# Designing a minibinder against Imm1

Our target is the immunity protein Imm1, from Streptomyces.

Target sequence: MSRDDDAPGRPWFEVEDPEEYGEEPWDFDEAELAFLAALRARAAAWRVPWAPSQVGRPEDDSSLLVHVCRLDEERRLLLGEWAVHFHGTHARAGKVRDQLFNLDESPERGFFQASGTVEELAERCADWFESVLSRPLDAPWTRPR

Starting binder sequence: SKGLTKNERLRMRAKRKIFRLADLAELEAVYEYQKEQNKGNPVVRKLLAEAYEKVKAEKEAAQ

This is the structural model for those sequences.
Amino acid sequence: MSRDDDAPGRPWFEVEDPEEYGEEPWDFDEAELAFLAALRARAAAWRVPWAPSQVGRPEDDSSLLVHVCRLDEERRLLLGEWAVHFHGTHARAGKVRDQLFNLDESPERGFFQASGTVEELAERCADWFESVLSRPLDAPWTRPR
Amino acid sequence: SKGLTKNERLRMRAKRKIFRLADLAELEAVYEYQKEQNKGNPVVRKLLAEAYEKVKAEKEAAQ
Repeated sequence: MSRDDDAPGRPWFEVEDPEEYGEEPWDFDEAELAFLAALRARAAAWRVPWAPSQVGRPEDDSSLLVHVCRLDEERRLLLGEWAVHFHGTHARAGKVRDQLFNLDESPERGFFQASGTVEELAERCADWFESVLSRPLDAPWTRPR
Repeated sequence: SKGLTKNERLRMRAKRKIFRLADLAELEAVYEYQKEQNKGNPVVRKLLAEAYEKVKAEKEAAQ
């Protein structure tokens, strides 16, 4: 009696219907679609709790932007946002620092960048996401005063 | 969609997904918390309000 067969899997990194937001469909290129498909395939085997995720582009269209919102399960508090910017043969991954999806570039806080094939980058980014989602974070509980 | 940048629309989508996780009974409390965390940022608070109203309407319609 397998838990995997009984649980409705929530998909990671769905591309949402752009008409719901009054937007044009995303115009992803072949490398971006391949990266996304490979990332999704690896995420399907993750054992971490599901979290909301998004696929899109930053305002300047410079990358495929993929990000997750890590929440406090008990309170629905946003603990952090973690993202990948995929640029074809290069990827940057880290904690989101601002409303423009710029990344905290501190390696000790998980930032990395790498160059490689689509498959290599998807593997590394998927492993990175899984590591981020598995690690305890200090609760960002409001410091009083 | 005038008045929202592409990044702001992505932020609103993310907030809707977060609000969709809450039950209708808890949705107001999540919204009030998010508003307090963003006091002093009127653009973000507008995004929160729009995301909240859409999700609230969805949940009420599903009853």

Every structure and every change in binding we discuss is a computer's prediction, not a measurement.

## The binder's helix 1

We begin with Arg20Ile and Leu21Met in the binder's helix 1. The starting design, our parent sequence, has no reliable placement on the target, so we cannot say what the old residues touch. These swaps produce looser predicted binding than the parent. The candidate cannot be placed either, leaving no contacts to explain why.

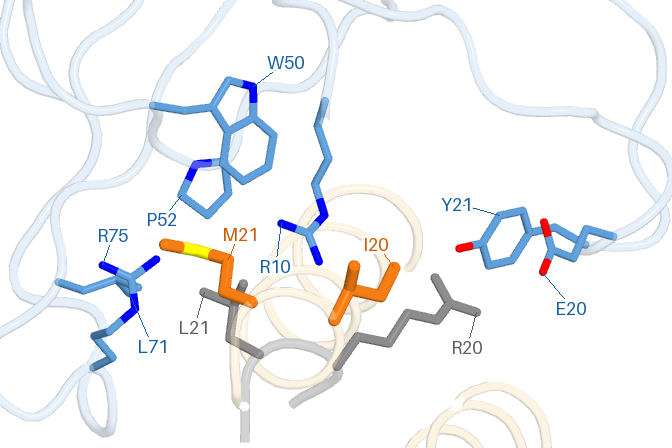
Binder swaps Arg20Ile and Leu21Met, with old side chains in gray, new ones in orange, and target residues including Glu20, Trp50 and Pro52 in blue. The close-ups each come from a single predicted structure, whose polar contacts are dashed; the discussion ignores those that don't recur across predictions.

Next come Leu10Glu and Arg13Trp, earlier in the same helix, where the old partners are also unknown. The predicted verdict is a loss. One swap adds an acid and the other trades a positive charge for a bulky ring, but the pose remains uncertain and we cannot blame either.

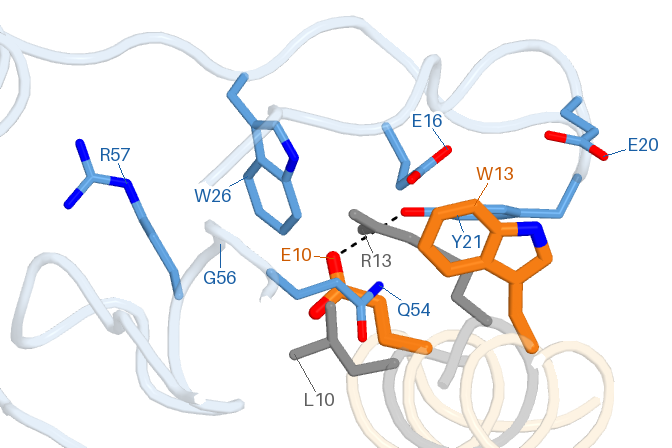
Leu10Glu and Arg13Trp, with target Glu16, Tyr21, Trp26 and Gln54.

Now it is Leu21Gln alone that we evaluate, again without known contacts, and the result is a looser predicted binder than the parent. No dependable pose emerges. Perhaps position 21 prefers a hydrophobic side chain to an amide, though that is an inference from chemistry alone.

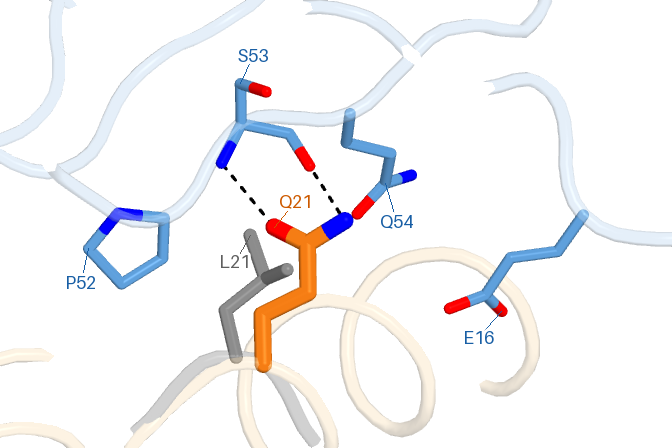
Leu21Gln, with the old binder laid onto the new pose beside target Glu16, Pro52, Ser53 and Gln54.

Let's pair Asn7Lys in helix 1 with Gln37Asn in helix 2, neither position having an established partner. Following these swaps, the binder is expected to hold the target less tightly. We have added a charge and shortened an amide, but the placement is too doubtful to tell us which matters.

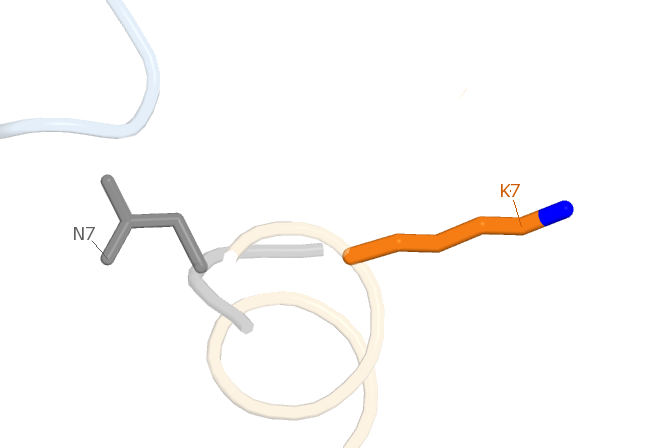
Asn7Lys, with the old binder overlaid on the new pose and no target residue near enough to draw.

What about Arg13Lys with Arg16Phe, replacing two helix 1 arginines whose contacts we cannot assign? If these go ahead, the parent is predicted to remain the better binder. The candidate has less positive charge, but offers no trustworthy interface to connect that to the result.

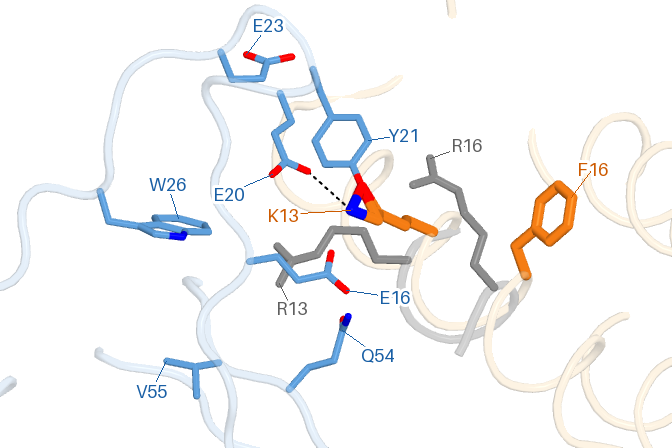
Arg13Lys and Arg16Phe, with target Glu16, Glu20, Tyr21 and Glu23.

## The binder's helix 2

Here is Gln37Asn by itself, with the glutamine's partners unknown. Compared with the parent sequence, it gives weaker predicted binding. The pose is still unresolved, but since the swap removes just one methylene group, reach may matter at this position.

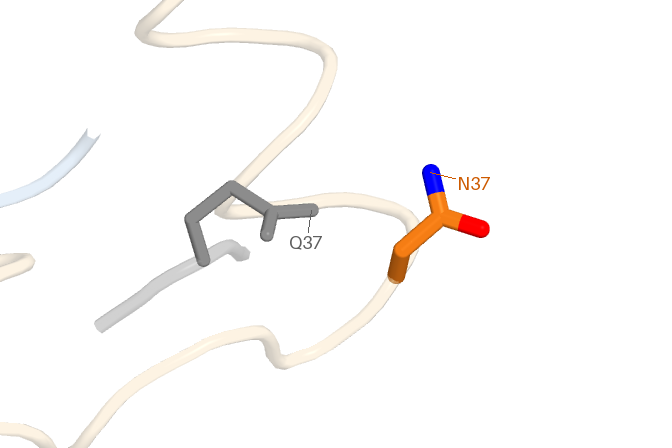
Gln37Asn, with the old binder superimposed on the new pose and no target residue within drawing distance.

One helical turn away we try Tyr33His, replacing a tyrosine with no assignable contacts. The predicted verdict is a large gain. The binder now has a credible pose, with its His33 resting against target Leu77. The smaller, more polar ring may fit better beside this target loop, although that contact hardly explains so large a change. This candidate becomes the parent sequence.

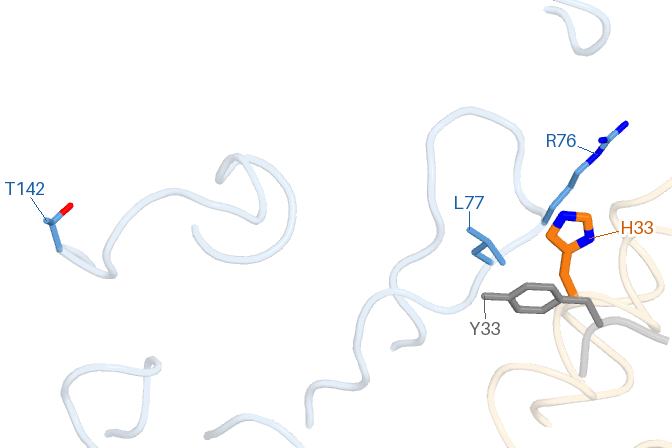
Tyr33His, with target Arg76, Leu77 and Thr142.

## Helix 1 and the target surface around Pro52

Back in helix 1, consider Arg13Lys and Ala14Met. The binder's Arg13 lies against target Glu16 and Tyr21 and forms salt bridges with Glu16 and Glu23, while its Ala14 only grazes target Gln54, His67 and Cys69. The resulting candidate is a tighter predicted binder than the parent.

Lys13 keeps the packing and the Glu23 bridge, giving up the bridge to Glu16. Met14 spreads across target Pro52, Ser53, Gln54 and Cys69. A long, flexible hydrophobic side chain plausibly fills space that alanine leaves empty, though the swaps are not tested separately. We carry both forward.

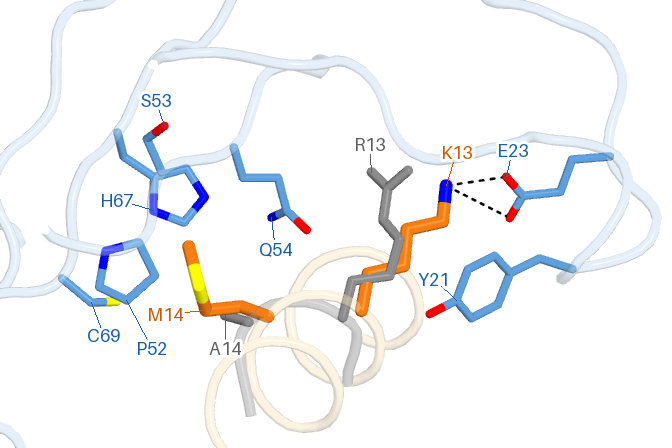
Arg13Lys and Ala14Met, with target Tyr21, Glu23, Pro52, Gln54 and Cys69.

Our next candidate carries Arg20Glu and Leu21Ile. In the parent, Arg20 makes a salt bridge with target Glu20, and Leu21 nestles against target Trp50, Pro52 and Arg75. Following these swaps, the binder is predicted to bind far less tightly.

Ile21 retains those neighbors and adds target Leu71, but the binder's new glutamate finds no lasting partner. Putting an acid near a target acid is a likely cost. Isoleucine's branching also suits a helix less well, so both swaps may contribute.

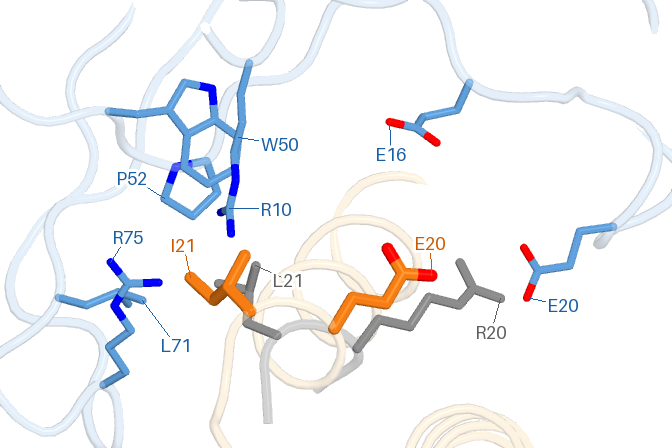
Arg20Glu and Leu21Ile, with target Glu20, Trp50, Pro52, Leu71 and Arg75.

## Helix 2 and the target's Arg76 loop

Now take His33Tyr with Gln37Lys. In the current parent, His33 leans on target Arg76, and Gln37 contacts target Leu77 and Leu78, hydrogen bonding to the Leu78 backbone. If we make these swaps, the parent stays ahead in predicted binding.

Both new residues touch target Leu77, and the backbone bond is gone. Lysine may be a poor substitute for the amide, but we have also undone the favorable histidine swap, which could account for the loss.

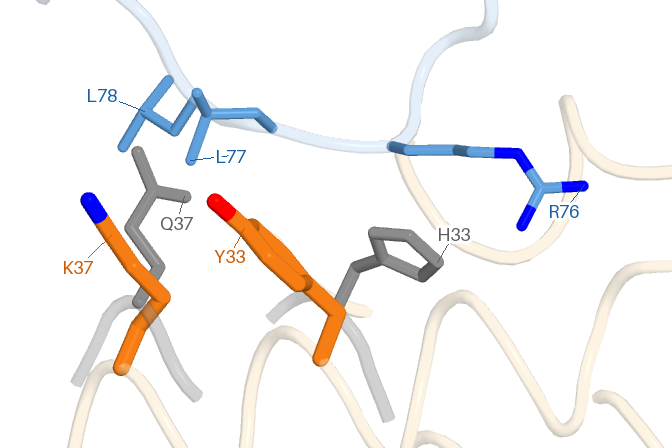
His33Tyr and Gln37Lys, with target Arg76, Leu77 and Leu78.

We turn to Gln34Asp in helix 2 and Glu58Lys in helix 3. The binder's Gln34 hydrogen bonds to the backbone of target Arg76, and its Glu58 sits near the like charge of target Glu20. The computed verdict is a loss.

Neither replacement keeps a steady hold on the target, and binder His33 and Gln37 lose packing against the loop. It seems that removing a possible repulsion does not repay a weakened grip along helix 2.

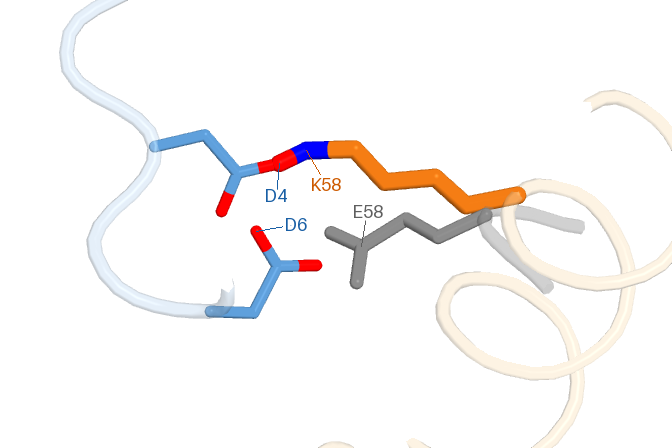
Glu58Lys, with the old binder laid onto the new pose and target Asp4 and Asp6 drawn.

Next we evaluate Lys15Phe in helix 1 and Ala29Leu in helix 2. Lys15 has no consistent target partner, and Ala29 just brushes target Arg76. The result is predicted to be about as tight a binder as the parent.

Leu29 now packs against Arg76, while Phe15 remains unengaged. Elsewhere some contacts form and others break, including binder Lys6 against target Trp26, so the changes may cancel. We keep the parent sequence.

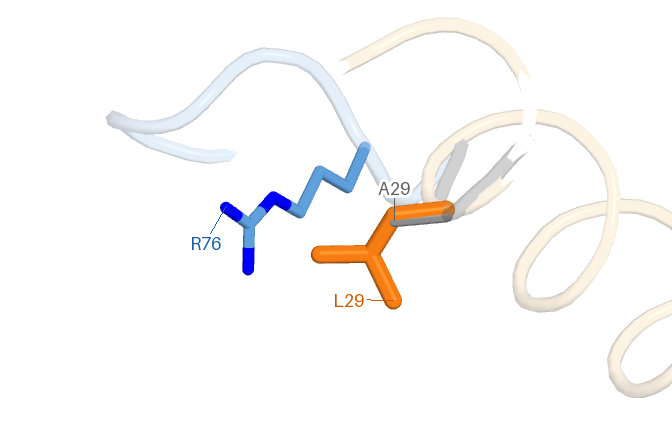
Ala29Leu, with target Arg76.

## The arginines of helix 1

Consider Arg11Phe with Ile18Gln. The binder's Arg11 forms a salt bridge with target Glu81, hydrogen bonds to Gln99 and the backbones of Asp98 and Gln99, and lies against Gln99 and Phe101. Its Ile18 touches target Leu71. Together, the swaps produce roughly equivalent predicted binding, and the parent stays.

Phe11 retains only packing on Gln99, but Gln18 meets target Cys69 and hydrogen bonds to Glu81. One reading is that the glutamine compensates by giving that acid a new polar partner.

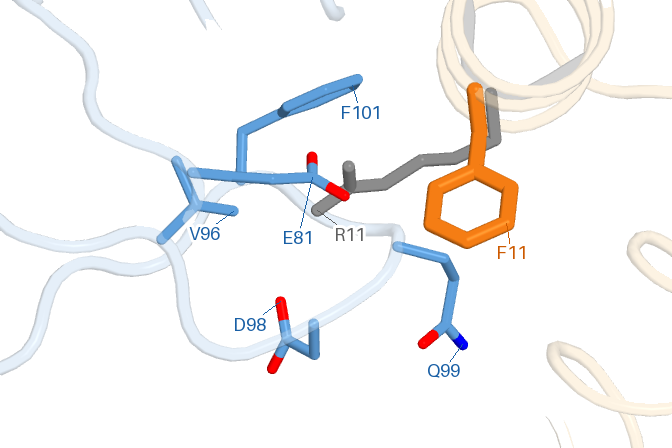
Arg11Phe, with target Glu81, Val96, Asp98, Gln99 and Phe101.

Now Arg16Lys, on its own, replaces a binder arginine that rests on target Tyr21. Following this swap, we expect the binder to hold less tightly.

Lys16 turns to target Glu20, packing there and making a salt bridge, while binder Arg20 loses its own bridge to that acid. The charge is unchanged, so shape probably matters: arginine's flat guanidinium group can lie against an aromatic ring in a way that lysine's tip cannot.

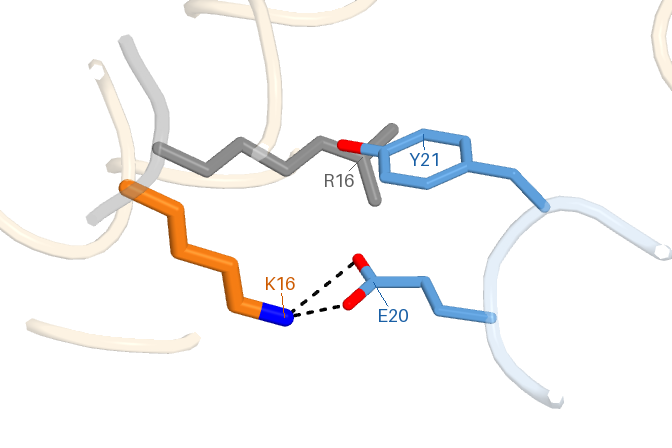
Arg16Lys, with target Glu20 and Tyr21.

Then we have Phe19Leu and Arg20Pro. The binder's Phe19 makes no persistent target contact, and its Arg20 pairs with target Glu20. If these go ahead, the parent is predicted to be the better binder by far.

Neither new residue engages the target, and binder His33 and Gln34 lose contacts with target Arg76. Proline lacks the backbone hydrogen a helix needs, so distortion of helix 1 is a reasonable suspicion, though we cannot exclude an effect of Phe19Leu.

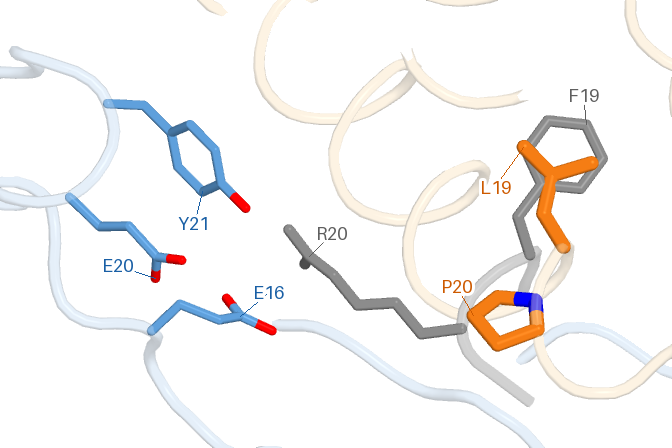
Phe19Leu and Arg20Pro, with target Glu16, Glu20 and Tyr21.

Let's combine Arg11Leu and Gln37Met. Recall that Arg11 makes polar links to target Glu81, Asp98 and Gln99, and Gln37 bonds to the backbone of target Leu78. The modelled verdict is a loss.

Leu11 still lies against target Gln99 and Phe101, and Met37 against target Leu77, but the polar links vanish. Hydrophobic contact apparently cannot replace them at both sites together, and this time there is no Gln18 to partner Glu81.

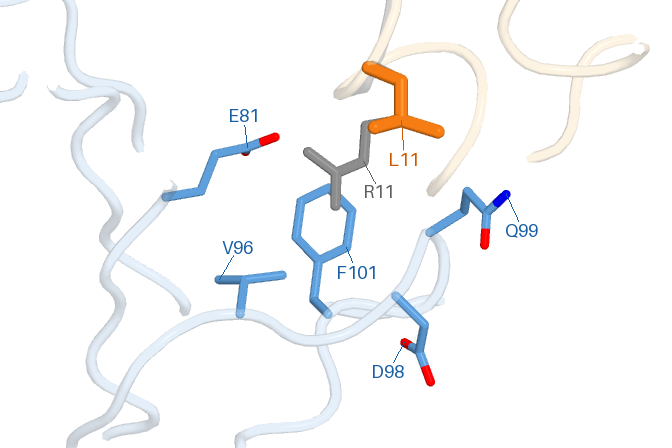
Arg11Leu, with target Glu81, Asp98, Gln99 and Phe101.

## The target's Phe101 and Leu71 patches

Here are Asn7Ser and Lys15Ile, both in helix 1. Asn7 touches target Glu59, Leu100 and Phe101 and hydrogen bonds through its own backbone to Glu59, while Lys15 has no regular partner. This candidate is a tighter predicted binder than the parent.

Ser7 keeps the backbone bond and the contacts with Leu100 and Phe101, and Ile15 makes no steady contact. Elsewhere, binder Met14 gains target His67 and binder Ala22 gains target Arg76, although Arg11 loses its hydrogen bonds to Gln99. The smaller serine may let the helix settle differently, but the contacts do not single out either swap. Both join the parent sequence.

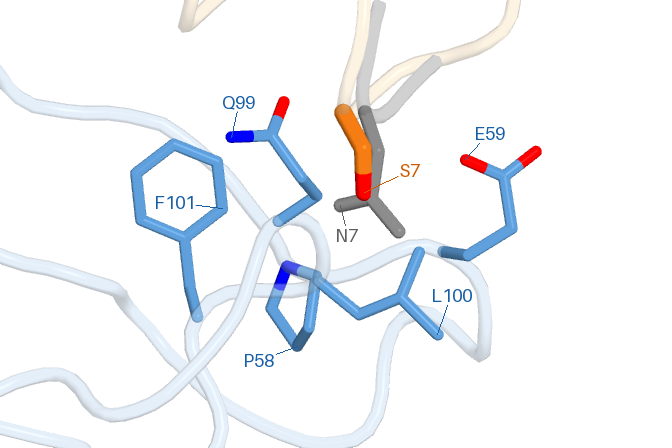
Asn7Ser, with target Pro58, Glu59, Leu100 and Phe101.

From that parent we try Ile18Leu in helix 1 and Glu26Asp in helix 2. Ile18 sits against target Cys69 and Leu71, and Glu26 only skims target Glu74, Arg75 and Arg76. Following these swaps, the binder is expected to bind about as tightly as the parent.

Leu18 keeps Leu71 and exchanges Cys69 for target Leu78, while Asp26 meets target Arg75. Binder Arg11 and Lys17 each lose some contact. It looks like an even trade, and we adopt neither swap.

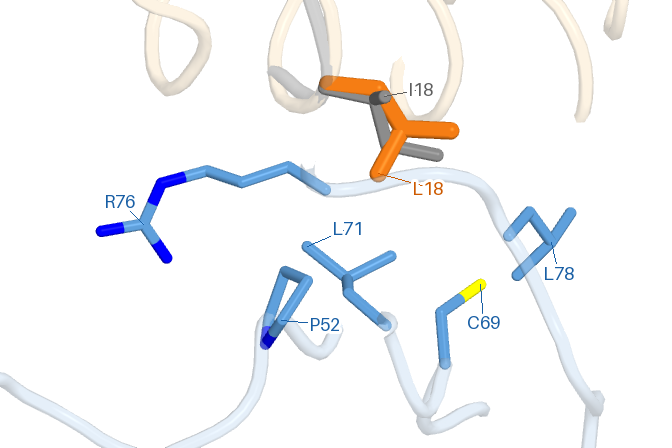
Ile18Leu, with target Pro52, Cys69, Leu71 and Leu78.

## The whole interface

The best design overall carries Asn7Ser, Arg13Lys, Ala14Met, Lys15Ile and Tyr33His. It has a confidently modelled interface and is predicted to bind far better than the start.

Final binder sequence: SKGLTKSERLRMKMIRKIFRLADLAELEAVYEHQKEQNKGNPVVRKLLAEAYEKVKAEKEAAQ

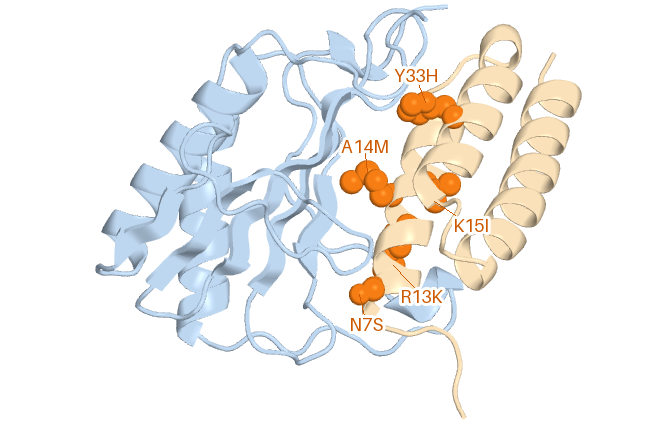
The whole final complex, with the target in pale blue, the binder in pale orange and side chains that differ from the start as orange spheres.

So what does Imm1 want from a binder? The predictions favor a hydrophobic stripe along helix 1. Binder Leu10 meets target Trp26 and Phe101, Met14 spans target Pro52 to Gln54 along with His67 and Cys69, Ile18 meets target Cys69 and Leu71, and Leu21 covers target Trp50 and Pro52. Position 18 looks adaptable, since leucine and glutamine each appear in a neutral pair of swaps.

Around that stripe, the predictions favor positive side chains facing target acids: binder Lys6 with Asp61, Arg11 with Glu81, Lys13 with Glu23, and Lys17 with Glu16. They prefer arginine to lysine at binder position 16, beside target Tyr21, and accommodate a small serine at position 7.

On helix 2, they favor histidine at 33 and glutamine at 37, against target Leu77 and Leu78. In the final model, His33 supplies the hydrogen bond to the Leu78 backbone, while binder Asn38 and nearby Asn41 offer their amides to target Gln99.

As for what to avoid, remember that much of our evidence comes from paired swaps. With that caution, the predictions argue against glutamine at binder position 21, against giving up the glutamines at 34 and 37, and most strongly against an acid or a proline at position 20.